Scientist: The target is a histidine phosphatase family protein from Actinomycetota, or possibly one domain of it: MPLYLVRHAKAGSRHDFDGDDRDRPLTNSGRKQAAVLAERLSAVTPTVILSSPYLRCVETVEPLAIAIAAQVQTDERLAEFLESSSATGLARLLDVLRQLPDRAVVCSHGDVIPAIVESLADQGMRIDGTPQWGKASVWVLDRDDKQFVSARSWAPPVID

The starting minibinder is: SIIERLEDIRDEIFVAINDVRYLKRAHAGSSGEIQEAFREVLRELERAYAAVERLIKILARNR

Modelled complex:
Amino acid sequence: MPLYLVRHAKAGSRHDFDGDDRDRPLTNSGRKQAAVLAERLSAVTPTVILSSPYLRCVETVEPLAIAIAAQVQTDERLAEFLESSSATGLARLLDVLRQLPDRAVVCSHGDVIPAIVESLADQGMRIDGTPQWGKASVWVLDRDDKQFVSARSWAPPVID
Amino acid sequence: SIIERLEDIRDEIFVAINDVRYLKRAHAGSSGEIQEAFREVLRELERAYAAVERLIKILARNR
Repeated sequence: MPLYLVRHAKAGSRHDFDGDDRDRPLTNSGRKQAAVLAERLSAVTPTVILSSPYLRCVETVEPLAIAIAAQVQTDERLAEFLESSSATGLARLLDVLRQLPDRAVVCSHGDVIPAIVESLADQGMRIDGTPQWGKASVWVLDRDDKQFVSARSWAPPVID
Repeated sequence: SIIERLEDIRDEIFVAINDVRYLKRAHAGSSGEIQEAFREVLRELERAYAAVERLIKILARNR
């Protein structure tokens, strides 16, 4: 019944990257995090993998996609909030999440995921345990008939 | 690099901001004084975030 929201793993420095930010890749540490996430998320038998089109998000879930012989589907609505005050944009994204099949894995950004979780909490979703917001953290959103009822989070993989 | 370290620090501050927002929500029934204190903590963390961001920009210009 749950959805899995993934914050992309560690990416390279924005200021050291010469190119379009959409193409900024994971670091070696981020790639190791992605590999651990693939192991963890394979165990929940994902049905679909949806991601922001930003390379760092796609790369975070690509090892999972390979592990389960699936494709990463991209959706621009999962991209970073450039207009974070847009209630319409968040509402549309929440509608997308409500329509996803059970055990969908959704990869997005550090500003998007807290906005989703806080909005759902405002609508009555219970948050269990200590929230984890770091890169490569996973939020598990429990659904009952397209209604989000509770959430908990997994700490990021520790890579060192 | 120093810029990379500062970007990590900025993300740690961002995580702290989200933690405080959650704690403020968890204490929504608390007094107005407590709620205002939470808002002040958030304002100070947001200022710190902005200061680190400015330092990164200054260092990036001077490379």

All structures and changes in binding here are predicted, not measured.

What happens if the binder takes leucine in place of Glu7, valine in place of Arg21, phenylalanine in place of Tyr22 and proline in place of Arg63?

Colleague: A large predicted loss, so the starting design remains the template, the best so far and the basis for further edits. Its Glu7 hydrogen-bonds to target Ser13 and the Arg14 backbone, which a leucine side chain cannot do, and its Tyr22 rests on target Ile127 and Pro131. The variant cannot be placed reliably, so its contacts are unknown.

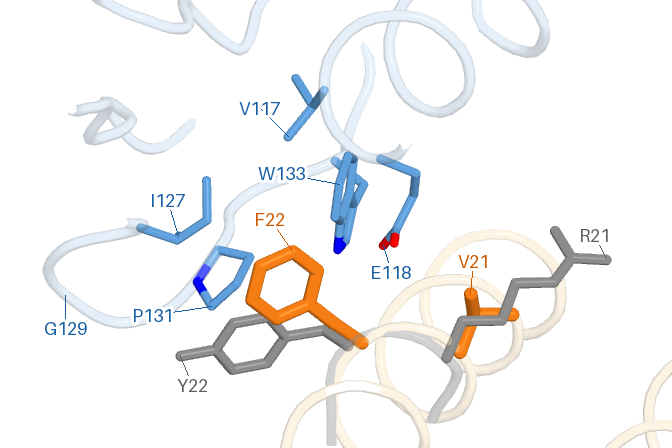
Phenylalanine in place of Tyr22 and valine in place of Arg21 near target Glu118, Ile127 and Pro131, with old side chains gray, new ones orange and target residues blue. Each close-up shows one of several predicted models, with close polar atoms joined by dashes; the text follows the consensus of the predictions, so the two can differ.

Scientist: What about glutamate in place of Asp19, lysine in place of Arg21, methionine in place of Arg25 and alanine in place of Arg63?

Colleague: That ranks far worse, with no dependable pose. The template's Arg25 and Arg63 form salt bridges with target Asp122 and Asp16, respectively, and removing both charges may contribute.

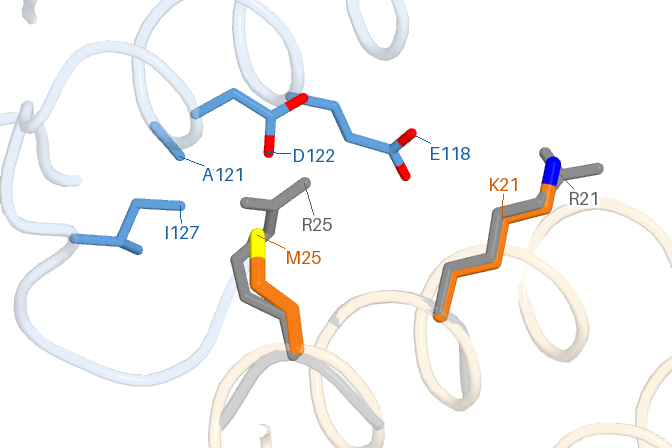
Methionine in place of Arg25 and lysine in place of Arg21, overlaid on the template's pose near target Glu118 and Asp122.

Scientist: And methionine in place of Asn18, lysine in place of Arg21, glutamate in place of Tyr22 and histidine in place of Ala60?

Colleague: Binding is predicted to weaken greatly. In the binder's first helix, Asn18 lies against target Pro114 and Trp133, while Tyr22 covers a nonpolar patch. Glutamate probably suits that patch poorly, though the new geometry is uncertain.

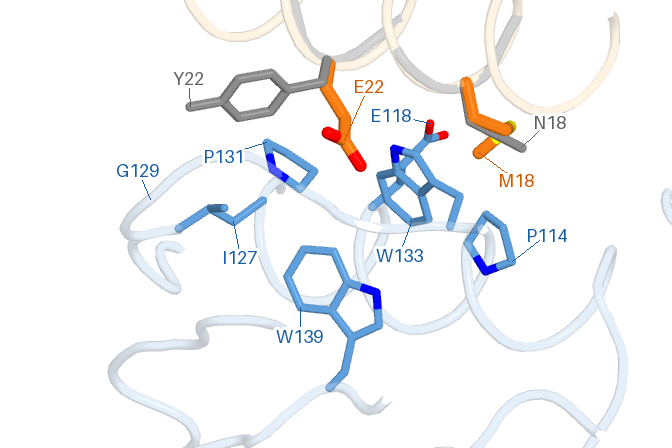
Methionine in place of Asn18 and glutamate in place of Tyr22, overlaid on the template's pose near target Pro114, Ile127 and Trp133.

Scientist: Suppose we use leucine in place of Asn18, valine in place of Tyr22, isoleucine in place of Arg25 and histidine in place of Arg63?

Colleague: This step ranks far worse and yields no trustworthy pose. Valine may lack the tyrosine's reach toward target Ile127 and Pro131, and two salt-bridging arginines go too.

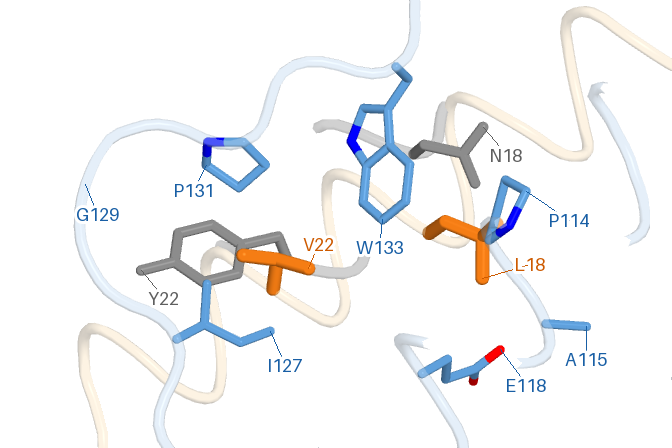
Leucine in place of Asn18 and valine in place of Tyr22, near target Pro114, Ile127 and Pro131.

Scientist: How about glutamine in place of Phe14, serine in place of Val15, leucine in place of Ile56 and serine in place of Arg63?

Colleague: They are predicted to be strongly deleterious. Binder Phe14 covers target Gly110, and binder Val15 meets target Trp133. Polar replacements may pack less well there, but the variant's placement is unresolved.

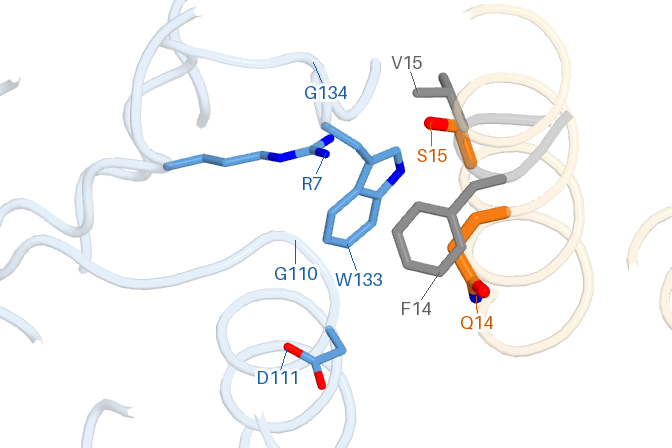
Serine in place of Val15 and glutamine in place of Phe14, near target Gly110 and Trp133.

Scientist: What of serine in place of Phe14, asparagine in place of Asp19, and valine in place of both Ser30 and Ala60?

Colleague: A predicted loss. Binder Asn19 keeps the hydrogen bond to target Trp133, Val60 still meets target His15, and loop position 30 makes no lasting contact. Serine gives up the ring's packing against target Gly110, a possible cost that this step doesn't isolate.

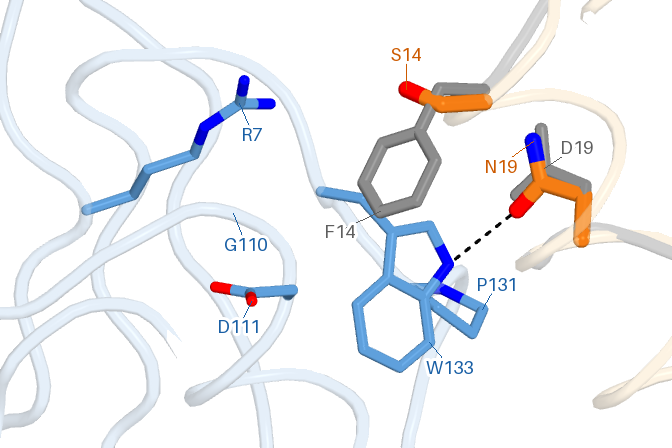
Asparagine in place of Asp19 and serine in place of Phe14, near target Trp133 and Gly110.

Scientist: And glutamate in place of Asp8, alanine in place of Arg10, asparagine in place of Asp19 and glutamine in place of Lys57?

Colleague: This is predicted to strengthen binding, and all four edits enter the template. Binder positions 8 and 10 make no stable contact, 57 still grazes target His15, and Asn19 preserves the bond to target Trp133. Binder Glu7 gains a hydrogen bond to the target's His15 backbone, but the edited residues' own contacts don't explain the gain.

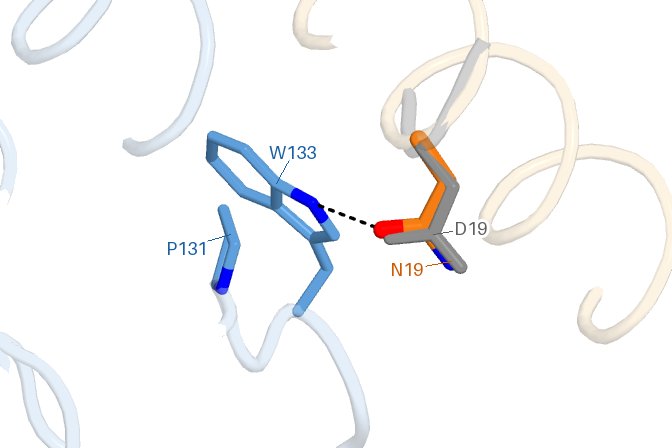
Asparagine in place of Asp19, near target Pro131 and Trp133.

Scientist: What follows from aspartate in place of Glu7, glutamate in place of both Asn18 and Arg21, and arginine in place of Tyr22?

Colleague: A large predicted loss, without a reliable pose. The shorter aspartate may not reach the target's Ser13 to His15 loop, and the binder's new Glu21 could repel target Glu118.

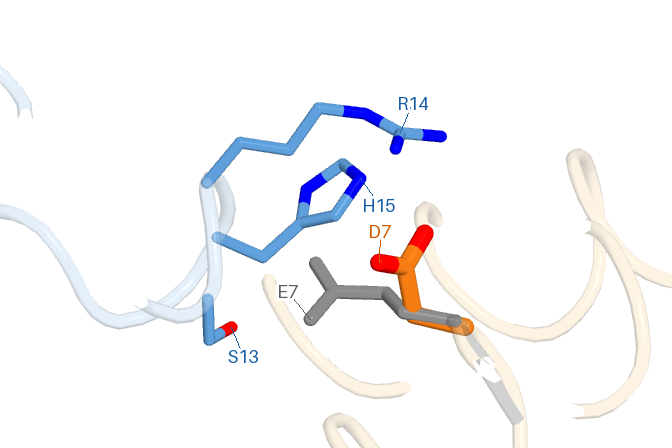
Aspartate in place of Glu7, overlaid on the template's pose near target Ser13, Arg14 and His15.

Scientist: How about threonine in place of both Ile3 and Arg21, histidine in place of Asn19 and asparagine in place of Arg63?

Colleague: It ranks far worse, and the binder sits differently. Its His19 contacts target Pro114 and Glu118 instead of Trp133, while the other edited positions lose their hold, including that on target His15 and Asp16. Those lost contacts may help position the helices.

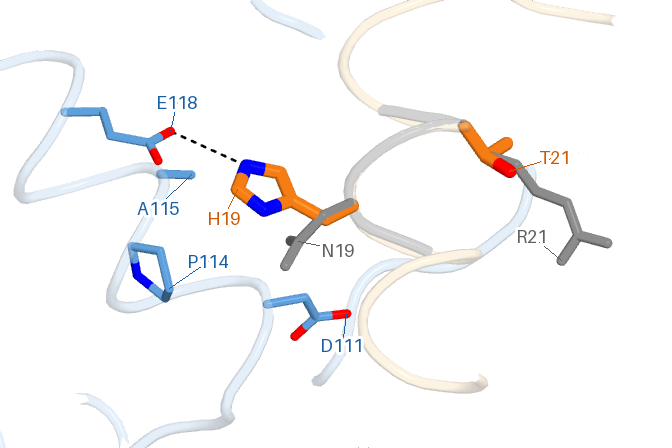
Histidine in place of Asn19 and threonine in place of Arg21 near target Pro114 and Glu118, with the old binder overlaid on the new pose.

Scientist: And arginine in place of Ser1, methionine in place of Arg25, aspartate in place of Glu53 and serine in place of Ile56?

Colleague: Predicted to be neutral, so the template stands. Binder Met25 keeps contact with target Ala121 but loses the salt bridges to Glu118 and Asp122. Binder Arg21 now pairs with that glutamate, perhaps compensating. In the second helix, Asp53 retains the bridge to target Arg14, and Ser56 still touches target His15.

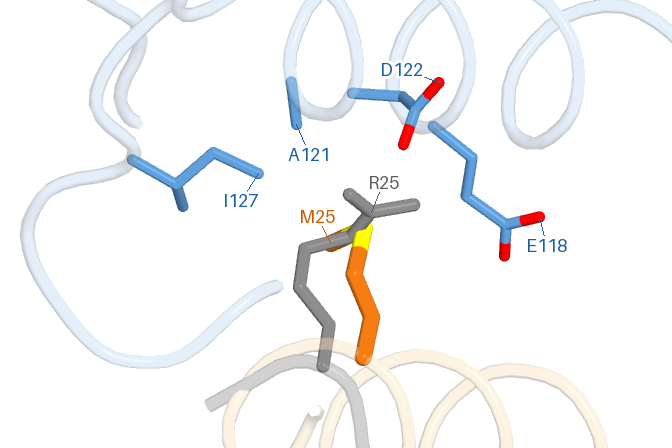
Methionine in place of Arg25, near target Glu118, Ala121 and Asp122.

Scientist: What about alanine in place of both Ile2 and Arg47, serine in place of Phe14 and isoleucine in place of Val15?

Colleague: It ranks about the same and isn't kept. Binder Ser14 loses the packing against target Gly110 and Asp111, Ile15 maintains contact with target Trp133, and neither alanine engages the target. The phenyl ring seems dispensable in this combination.

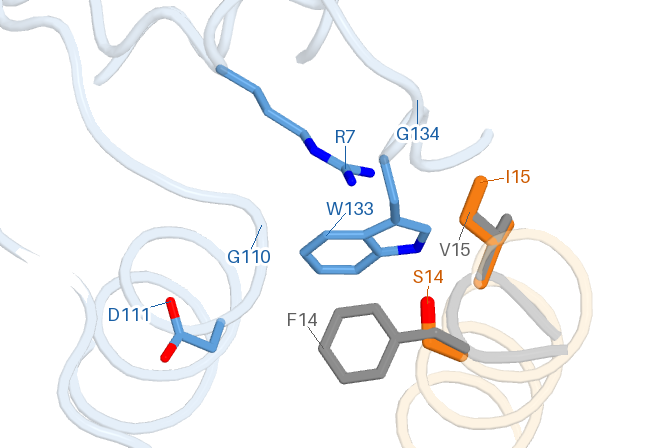
Isoleucine in place of Val15 and serine in place of Phe14, near target Gly110, Asp111 and Trp133.

Scientist: Suppose leucine in place of Ile3, asparagine in place of both Asp11 and Glu53, and glutamine in place of Asn18?

Colleague: Predicted binding weakens sharply, and no clear pose emerges. Binder Asp11 and Glu53 pair with target Arg7 and Arg14, respectively. Neutral amides cannot form those salt bridges, a plausible cause.

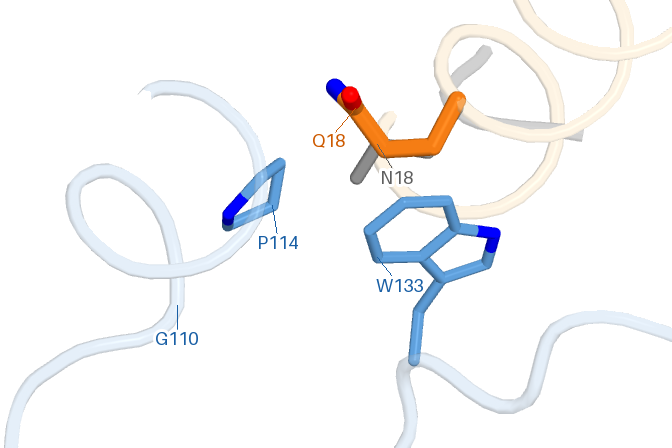
Glutamine in place of Asn18, near target Pro114 and Trp133.

Scientist: And tyrosine in place of both Asp11 and Arg63, tryptophan in place of Glu53 and histidine in place of Ile56?

Colleague: That ranks far worse. Bulky rings replace the partners of target Arg7, Arg14 and Asp16, so lost charge pairing or crowding could be responsible. The new contacts can't be established.

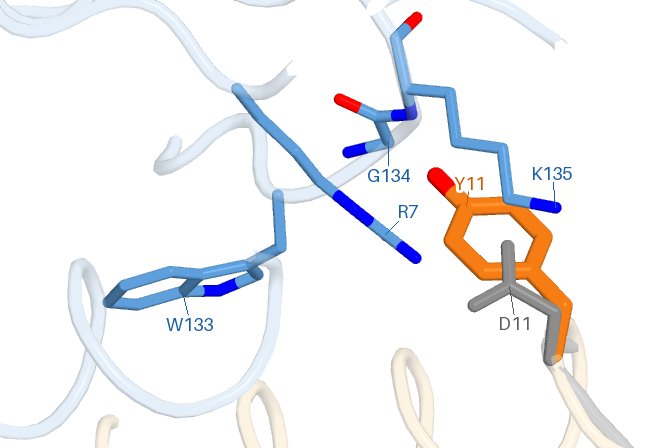
Tyrosine in place of Asp11, overlaid on the template's pose near target Arg7 and Lys135.

Scientist: How about lysine in place of both Phe14 and Tyr22, arginine in place of Val15 and serine in place of Arg63?

Colleague: The predicted loss is large, with the binder's position uncertain. Positive charges replace side chains that pack against the target, and probably suit its Trp133, Ile127 and Pro131 less well.

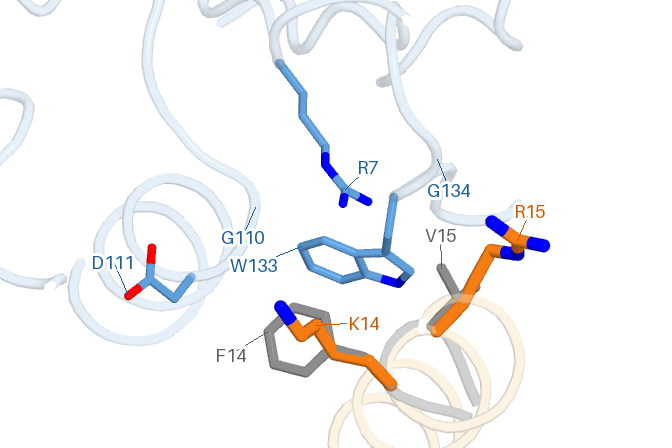
Arginine in place of Val15 and lysine in place of Phe14, overlaid on the template's pose near target Arg7, Asp111 and Trp133.

Scientist: What of tryptophan in place of Glu7, phenylalanine in place of Val15, tyrosine in place of Ile56 and asparagine in place of Arg63?

Colleague: This is predicted to be highly deleterious, and it gives no credible pose. Tryptophan cannot reproduce the glutamate's hydrogen bonds, and the added rings may crowd target His15 and Trp133.

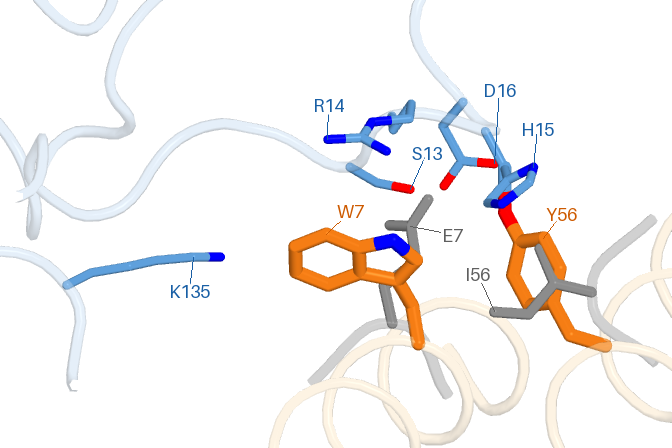
Tryptophan in place of Glu7 and tyrosine in place of Ile56, near target Ser13, Arg14 and His15.

Scientist: And lysine in place of Glu4, glutamate in place of Asp11, asparagine in place of Phe14 and aspartate in place of Asn19?

Colleague: It ranks far worse, with no settled pose. The binder keeps an acid for target Arg7 and sheds a like charge near target Asp16, but loses the ring over target Gly110. Since that loss can be tolerated, the contacts don't fully explain this result.

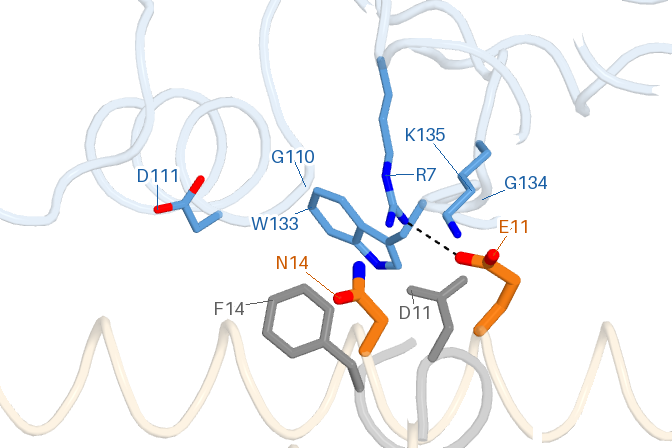
Asparagine in place of Phe14 and glutamate in place of Asp11, near target Arg7, Gly110 and Asp111.

Scientist: What about phenylalanine in place of both Glu4 and Asn18, glutamate in place of Asp11 and glycine in place of Arg63?

Colleague: Predicted binding is essentially unchanged, and the template stays. Binder Glu11 keeps the bridge to target Arg7, and Phe18 reaches target Glu118 as well as Pro114 and Trp133. Glycine lets go of target His15 and Asp16, so gains and losses may cancel.

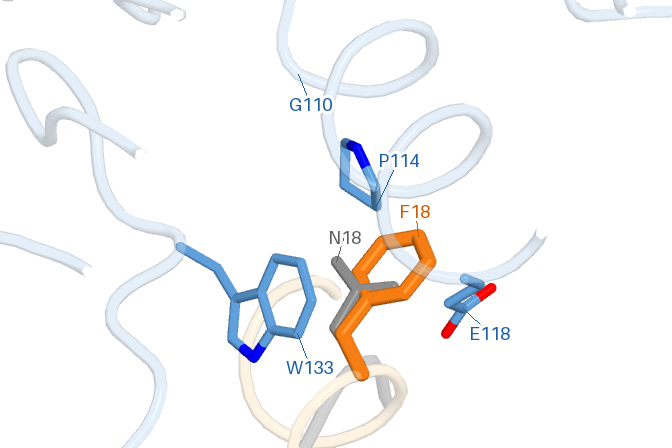
Phenylalanine in place of Asn18, near target Pro114, Glu118 and Trp133.

Scientist: Suppose isoleucine in place of Phe14, leucine in place of Arg21, lysine in place of Glu53 and glutamine in place of Arg63?

Colleague: A large predicted loss. The binder's Lys53 could repel target Arg14, and Gln63 has no charge to offer target Asp16, though no reliable pose confirms either explanation.

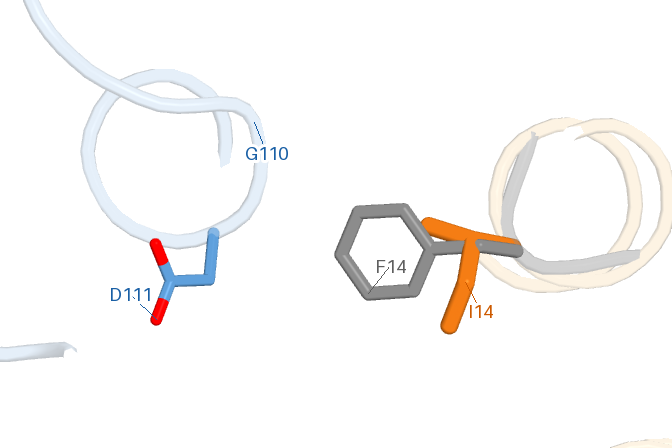
Isoleucine in place of Phe14, overlaid on the template's pose near target Gly110 and Asp111.

Scientist: And isoleucine in place of Val15, tyrosine in place of Asn18, leucine in place of Ile34 and valine in place of Ala60?

Colleague: That ranks better, and all four edits join the template. Binder Tyr18 spans target Pro114, Trp133 and now Glu118, while Ile15 stays against the same tryptophan. Binder Val60 packs against target His15, which alanine only grazes, and Leu34 makes no lasting contact. Binder Arg21 takes over the bridge to target Glu118 from Arg25, and binder Glu4 no longer sits close to target Asp16. Fuller packing may explain the predicted gain, but no single edit can be credited.

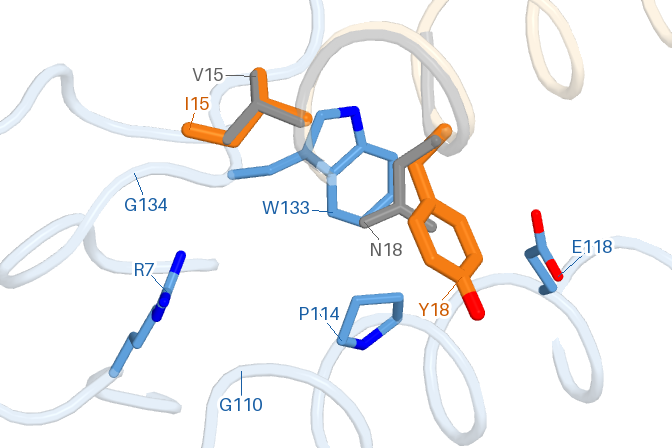
Tyrosine in place of Asn18 and isoleucine in place of Val15, near target Pro114, Glu118 and Trp133.

Scientist: Which design ranks best overall?

Colleague: This template, which ranks far better than the start and has a confidently predicted interface: SIIERLEEIADEIFIAIYNVRYLKRAHAGSSGELQEAFREVLRELERAYAAVERLIQILVRNR

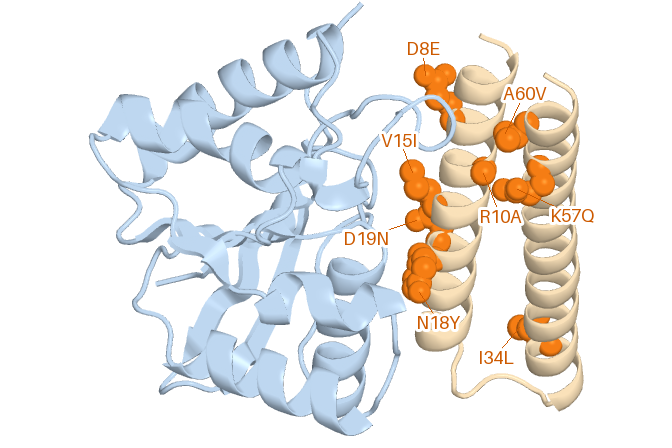
The whole complex, with the target pale blue, the binder pale orange and side chains that differ from the start as orange spheres.

Scientist: So what does this target want from a binder?

Colleague: The predictions favor a first helix that combines packing with polar anchors. For packing, that means valine or isoleucine at 15 against target Trp133, an aromatic ring at 18 over target Pro114, and tyrosine at 22 on target Ile127 and Pro131. The anchors are glutamate at 7 for the target's Ser13 to His15 loop, an acid at 11 for target Arg7, asparagine at 19 for target Trp133, and arginines at 21 and 25 for target Glu118 and Asp122.

On the second helix, they favor an acid at 53 for target Arg14 and modestly sized side chains at 56 and 60 against target His15. Binder Phe14, Arg25 and Arg63 all make contacts, yet each is replaceable in some combination.

The predictions disfavor removing the acids at 11 and 53, altering binder Glu7, Arg21 or Tyr22, and putting polar or aromatic residues at 15. Because the edits come in groups, each of these preferences is an inference.